The target was a LUD domain-containing protein from Sphingobacteriales.

Target sequence: MFAEQLTAVSGNFIYCENGIEFIENILQLAEKFNWRKIYCWEQELQNILSEYEFPFYKTDKDFELAEVGITLCEALIARNGSVMVSNQSAAGRRLSIFPHHHIVVARTGQLVMDLKDAFKLIKNKYGNQIPSMISTITGPSRTADIEKTLVLGAHGPKELFVFLIEDFS

Starting minibinder sequence: MRVPLPPEKLGDPNYLPIAVTEPLNDLEEAEKLIDYMASHHARAFEEAFGKRLIRLGLEAEVSEDGKTLRVTFYFEIKER

Structure prediction before any mutation:
């Protein structure tokens, strides 16, 4: 259900059994689209990328040139093909909004049916210390390209890639 | 449609910005979609946390092609 709903809103769904498949798929995407400026600020993801010697930016150095932001998420919402993110990680809001390509990494346990279930995951994880910012993202937020992009009023990634990983460990 | 949250309320645990991005099929339906997004999130939050969300304001943007709506809701969290 999630993959079908994500595709219906122009998202891209990739299923991976493990971290090796995740790295192989990201390498293929980076080659296909000639990505060079790839950013990842979440320690858990940085550890995996570094283990396989995948190059990325750990800081916000030259962030105005970023092509890709890689983030975790709080939940995937199957009914609408939606992704929930928050500012509780080092990634914050900037990495999910600014780069033209947003890669979201989720575990199978983060896949829920409805919005209320996503909020239940947040409550279970953070208790009463609710994240100070939450985003619910259904599909890419920009539709125009490069020099012909109509940027009036909307800002966000042109492409959304959701990786569902069965087993990182 | 911009009604930003006052700066002094950012970071206060009683206030929660929620940003929502969704496809917009018809520009004329944007107001109805905004109302749905707000009520849907408020009901889901109340079911999960047992607390109400009161909408203080919002910032809404429609993409230039009219096909994407992005709204940041500025909610106040209230105990029941």
């Amino acid at each position: 259900m999630f993959a079908e709903q994500l595709t219906a809103v122009s998202g891209n769904f990739i299923y991976c059994e493990n971290g090796i498949e995740f790295i192989e798929n990201i390498l293929q995407l980076a080659e296909k689209f000639n990505w060079r400026k790839i950013y990842c600020w979440e320690q858990e993801l940085q550890n995996i990328l570094s283990e396989y010697e995948f190059p990325f930016y750990k800081t916000d150095k030259d962030f105005e040139l970023a092509e890709v932001g890689i983030t975790l998420c709080e939940a995937l919402i199957a009914r609408n093909g939606s992704v929930m993110v928050s500012n509780q990680s080092a990634a914050g809001r900037r990495l999910s909004i600014f780069p033209h390509h947003h890669i979201v990494v989720a575990r199978t346990g983060q896949l829920v049916m409805d919005l209320k279930d996503a909020f239940k995951l947040i409550k279970n994880k953070y208790g009463n210390q609710i994240p100070s910012m939450i985003s619910t993202i259904t599909g890419p937020s920009r539709t125009a390209d490069i020099e012909k992009t109509l940027v009036l009023g909307a800002h966000g990634p042109k492409e959304l890639f959701v990786f569902l990983i069965e087993d990182f460990s | 449609m911009r009604v930003p949250l006052p700066p002094e309320k950012l970071g206060d645990p009683n206030y929660l910005p929620i940003a929502v991005t969704e496809p917009l099929n018809d520009l004329e339906e944007a107001e109805k979609l905004i109302d749905y997004m707000a009520s849907h999130h408020a009901r889901a939050f109340e079911e999960a946390f047992g607390k109400r969300l009161i909408r203080l304001g919002l910032e809404a943007e429609v993409s230039e092609d009219g096909k994407t709506l992005r709204v940041t809701f500025y909610f106040e969290i209230k105990e029941r």

All structures and effects on binding described here were computed, not measured.

## Mutant 1: F45D, E61D, D65E

Combining F45D, E61D and D65E had a strongly negative predicted effect against the starting design, the initial baseline. No reliable binding pose emerged. Phe45, on the binder's first helix, had rested against the target's Phe119 and Ile130, whereas Glu61 and Asp65 had no lasting contacts. Placing a carboxylate against these nonpolar side chains was the likeliest cause, although it was not tested alone.

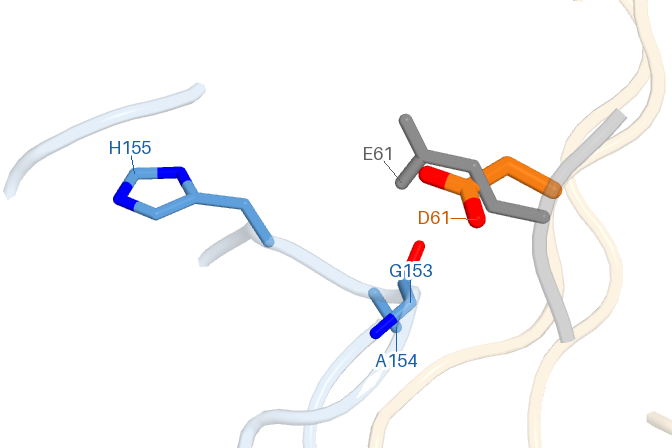
E61D superimposed on the baseline pose near target Gly153, Ala154 and His155, with the old side chain gray, the new one orange and target residues blue. Dashes in these pictures mark polar contacts in a single prediction; a bond that most other predictions lack is treated as absent in the text.

## Mutant 2: L16K, E47D, S63H

With L16K, E47D and S63H, the modelled interface deteriorated severely, leaving no dependable pose. Leu16, on the binder's first strand, had lain against target Ile134, and the helical Glu47 had formed a salt bridge with target Lys116. Ser63 occupied a loop without steady contacts. Lysine may have suited the hydrophobic contact poorly, and the shorter aspartate may have altered the ion pair, but the contributions could not be separated.

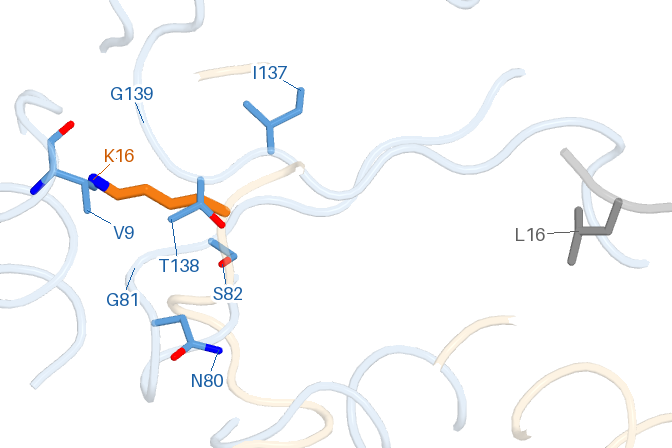
L16K overlaid on the baseline pose, with target residues including Val9, Asn80, Ile137 and Thr138.

## Mutant 3: H41E, E64H

Predicted affinity was far lower for H41E with E64H, and the binder could not be placed with confidence. Its helical His41 had fitted against target Leu115, Phe119 and Thr136 while hydrogen-bonding to the threonine. Glutamate can accept hydrogen bonds, but it replaces the ring with a charge that is costly to bury. This seemed a likelier cause than the change at Glu64, a loop residue with no stable target partner.

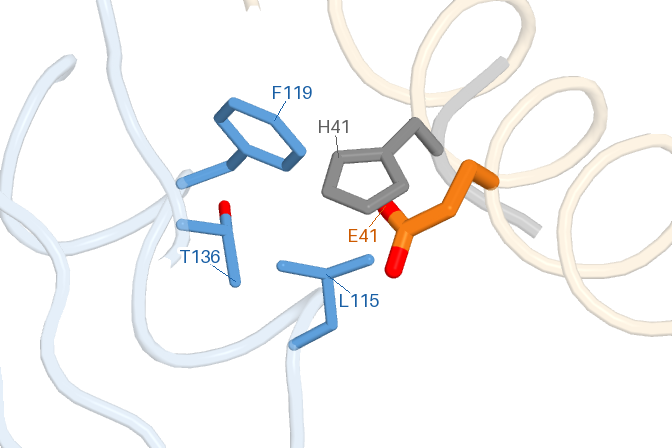
H41E superimposed on the baseline pose beside target Leu115, Phe119 and Thr136.

## Mutant 4: A48L, F49L

The neighboring helix mutations A48L and F49L had a large negative predicted effect. No trustworthy pose remained. The binder's Ala48 had sat against target Phe119 and Lys120, and its Phe49 against Phe119, Ile122, Lys123 and Ile130. Both replacements were hydrophobic, which suggested a problem of shape: leucine could have crowded the alanine's site, underfilled that of the aromatic ring, or both.

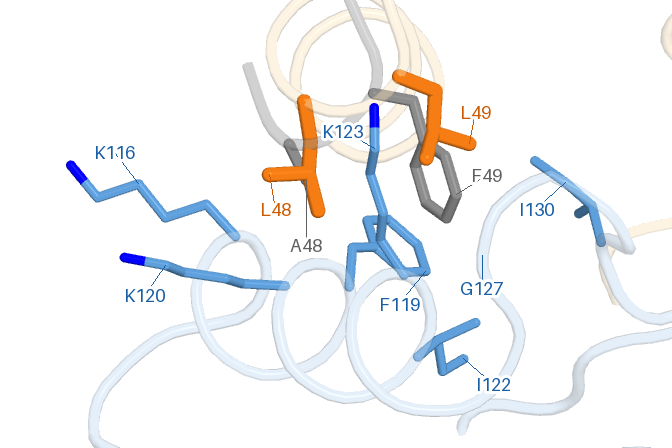
A48L and F49L with target residues including Phe119, Lys120, Ile122, Lys123 and Ile130.

## Mutant 5: L16R, E47D, A48V

L16R, E47D and A48V together gave lower predicted affinity. The binder's Arg16 left target Ile134, leaned on Ser132 and hydrogen-bonded to the backbone of Ile130 and Pro131. Asp47 preserved the salt bridge to target Lys116, so aspartate here did not necessarily break the ion pair. Val48 kept alanine's partners and also reached target Lys116 and Lys123, with a backbone hydrogen bond to the latter.

Elsewhere, binder Thr21 gained a backbone hydrogen bond to target Thr138, but binder His41 lost touch with target Phe119. The bulkier valine may have shifted the helix, though any of the mutations could have contributed.

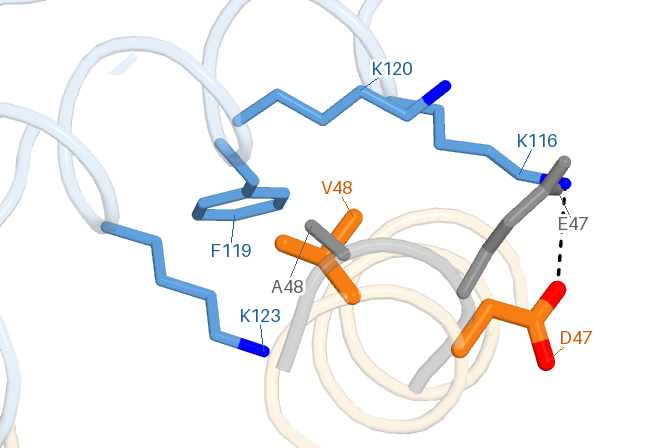
A48V and E47D facing target Lys116, Phe119, Lys120 and Lys123.

## Mutant 6: T72D

T72D left the modelled interface about as good as before. On the binder's third strand, threonine and aspartate alike only grazed target Arg93. An opposite charge nearby produced no salt bridge and no evident benefit.

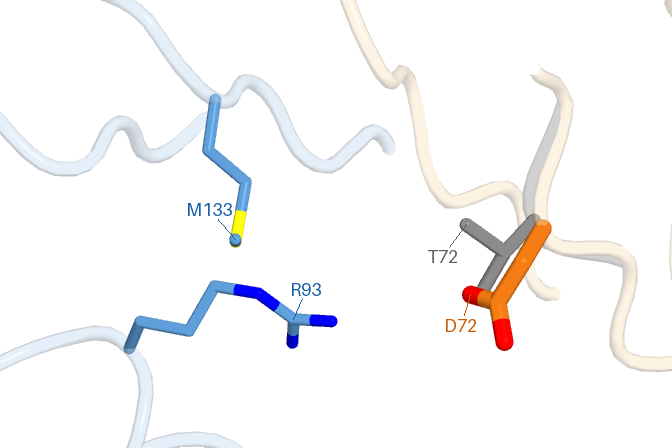
T72D near target Arg93 and Met133.

## Mutant 7: A48M

On its own, A48M had a negative predicted effect. The binder's Met48 retained target Phe119 and Lys120, reached Lys116 and made a backbone hydrogen bond to Lys123, but the adjacent Glu47 no longer packed against Lys116. Leucine, valine and methionine at position 48 had now all appeared in poorer mutants, and this isolated change suggested that the helix needed a small residue there.

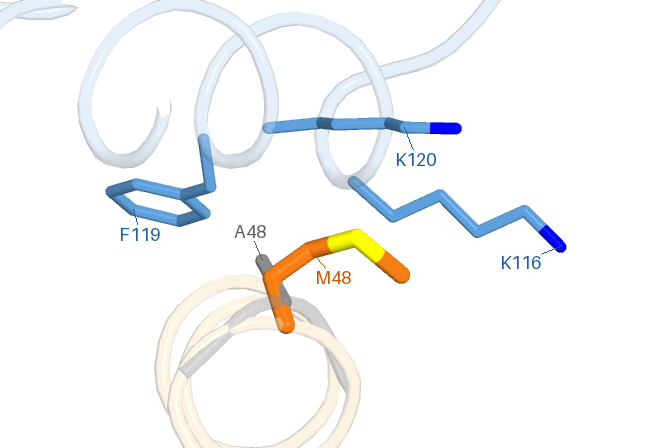
A48M beside target Lys116, Phe119 and Lys120.

## Mutant 8: P23I

The modelled interface deteriorated sharply with P23I, which yielded no credible pose. Pro23, on the binder's first strand, had nestled against target Val9 and Thr138. Isoleucine is also nonpolar, so the compact ring or its restraint on the backbone was probably what mattered.

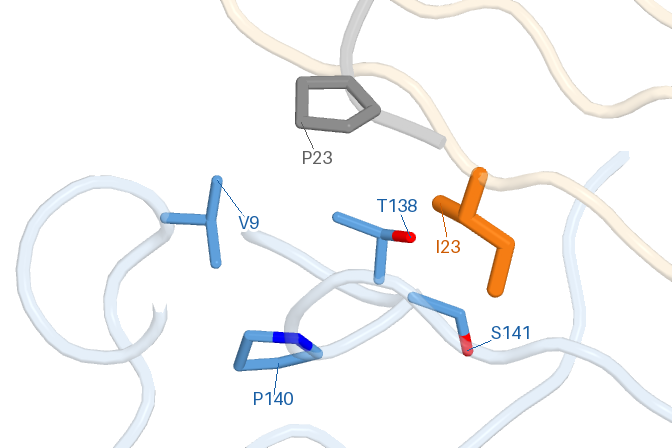
P23I overlaid on the baseline pose near target Val9, Thr138, Pro140 and Ser141.

## Mutant 9: E61Y

Predicted affinity was essentially unchanged by E61Y. Glu61, on the binder's second strand, had made no steady contact, and tyrosine merely brushed target Ala154. Binder Thr68 gained a hydrogen bond to the backbone of target Ser141, without a clear overall benefit. The original baseline still stood.

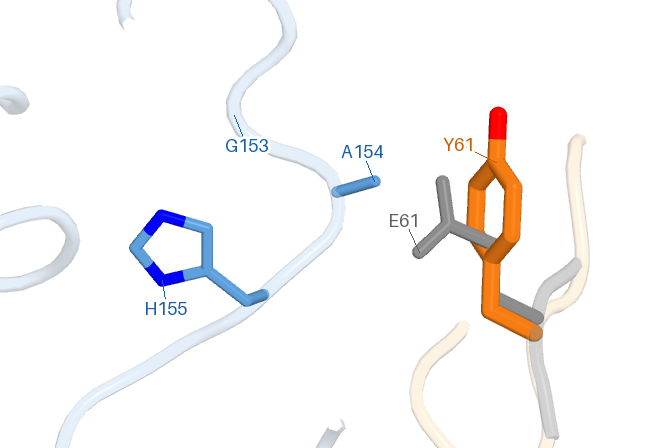
E61Y near target Gly153, Ala154 and His155.

## Mutant 10: E64P, R70H

The predicted effect of E64P with R70H was positive, and this mutant became the baseline. The binder's loop position 64 stayed free of steady target contacts. On its third strand, Arg70 had skimmed target Ile97, Ser141, Ala154, His155 and Gly156, whereas His70 only brushed Ser141. Binder Thr21 gained packing against target Ile137. Proline may have stiffened the loop, or histidine may have removed a flexible, poorly engaged charge, but neither was tested separately.

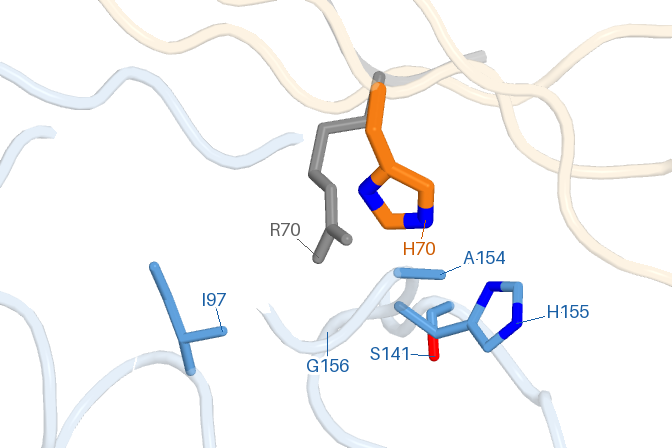
R70H with target Ile97, Ser141, Ala154, His155 and Gly156.

## Mutant 11: A19L, E61A, I77T

A19L, E61A and I77T made predicted affinity much lower, with no convincing pose. The binder's Ala19 had paired through its backbone with target Ile134 and Thr136 while resting against Ser135. Glu61 had lacked lasting contacts, and Ile77, on the third strand, had only grazed target Ile130. Leucine may have crowded the paired strands, although the other mutations could have unsettled the binder's own sheet.

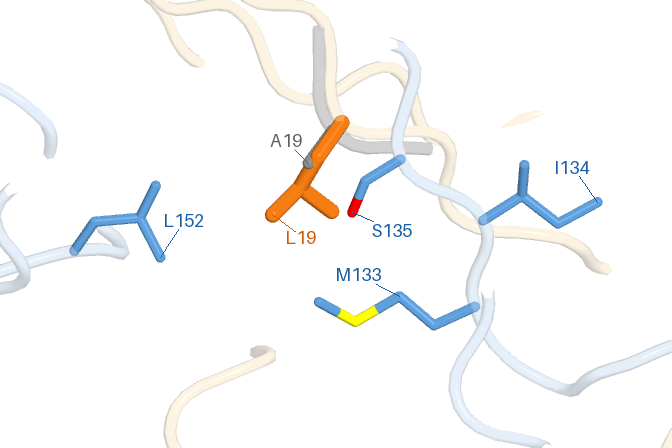
A19L superimposed on the baseline pose beside target Met133, Ile134, Ser135 and Leu152.

## Mutant 12: D65Y

The predicted effect of D65Y was neutral, and it was not retained. In the baseline, this binder loop aspartate had made only glancing contact with target Arg142, and tyrosine found no steady partner. The position apparently contributed little.

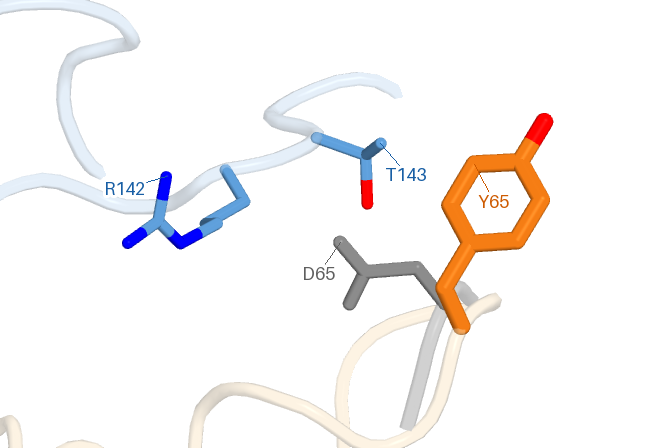
D65Y near target Arg142 and Thr143.

## Mutant 13: I18F, A44L

Under I18F and A44L, the modelled interface deteriorated drastically and the pose became uncertain. The binder's strand residue Ile18 had lightly touched target Phe119 and Ile134, while its helical Ala44 had sat against Leu115, Lys116 and Phe119. Both mutations added bulk near the same target phenylalanine, so crowding by either or both was plausible.

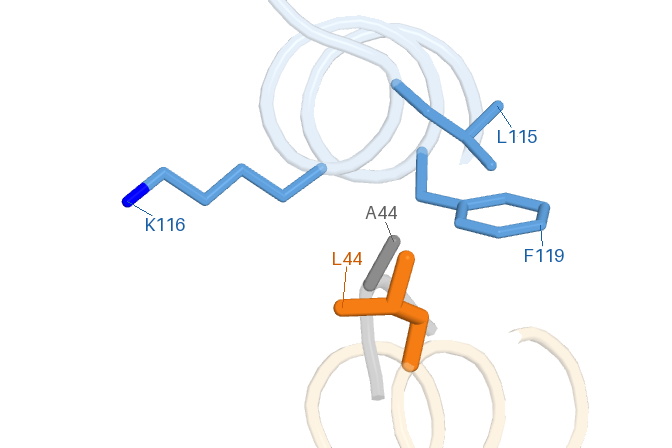
A44L facing target Leu115, Lys116 and Phe119.

## Mutant 14: P17I

P17I gave higher predicted affinity and was carried into the baseline. Like proline, the binder's Ile17 lay against target Met133 and paired through its backbone with Ile134, but it added a backbone hydrogen bond with Ser132. Proline lacks an amide hydrogen, so replacing it probably allowed the strand pairing to extend. The gain came despite binder Leu16 losing a contact with target Ile130.

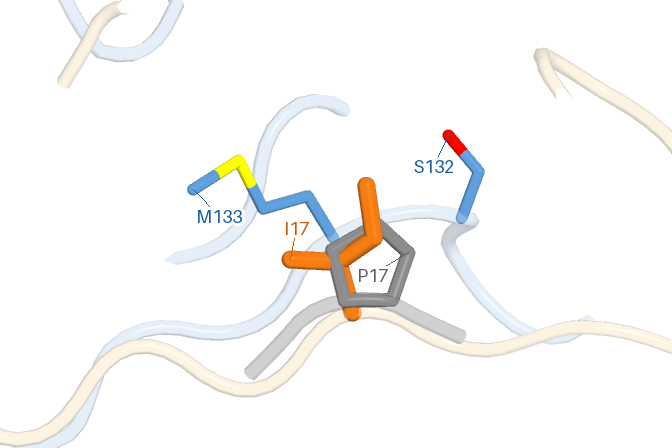
P17I beside target Ser132 and Met133.

## Mutant 15: M1N, V3G, A60P

With M1N, V3G and A60P, the modelled interface improved, and all were kept. Neither the binder's N-terminal positions 1 and 3 nor position 60 on its second strand had steady target contacts before or after, so the contacts did not explain the gain.

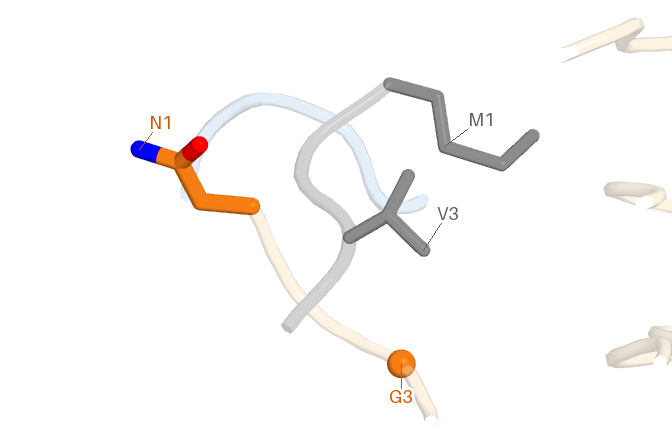
M1N and V3G, with the old binder overlaid on the new pose and no target residue close enough to be drawn.

## The resulting design

Mutant 15 was the best design overall, carrying M1N, V3G, P17I, A60P, E64P and R70H. Its interface was modelled with confidence, and its predicted affinity was far higher than at the start.

Final sequence: NRGPLPPEKLGDPNYLIIAVTEPLNDLEEAEKLIDYMASHHARAFEEAFGKRLIRLGLEPEVSPDGKTLHVTFYFEIKER

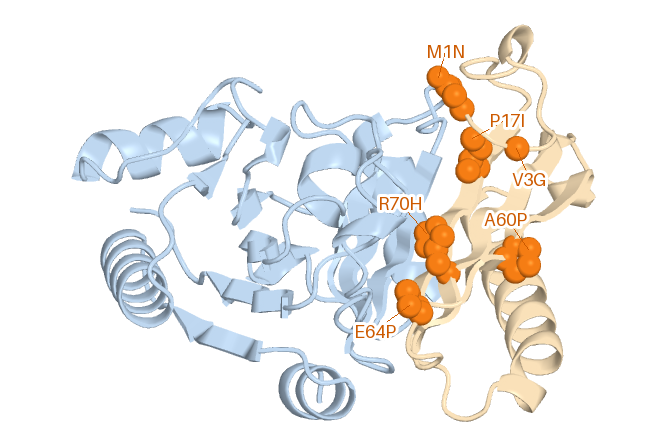
The whole final complex, with the target pale blue, the binder pale orange and side chains that differ from the start as orange spheres.

## What the target wanted

The predictions favored a binder strand paired through its backbone with the target between Ser132 and Thr138. Binder Ile17, Ala19 and Thr21 carried this pairing, with an available backbone amide preferred at 17 and, probably, a small side chain at 19. Nonpolar Leu16 covered target Ile134, the compact Pro23 met Val9 and Thr138, and Thr68 on the third strand hydrogen-bonded to the backbone of Ser141.

They also favored a binder helix fitted closely around target Phe119. Small Ala44 and Ala48 lay against the target's helix, while aromatic Phe45 and Phe49 covered Phe119 and Ile130. His40 and His41 rested on target Leu115, His41 hydrogen-bonded to Thr136, and the acidic Glu47 paired with Lys116.

The clearest changes to avoid in the models were enlarging binder Ala48 and exchanging Pro23 for isoleucine. Combined mutants also argued against acids at 41 or 45, basic residues at 16, leucine at 49, and extra bulk at 18, 19 or 44. Additional contacts alone did not ensure higher predicted affinity.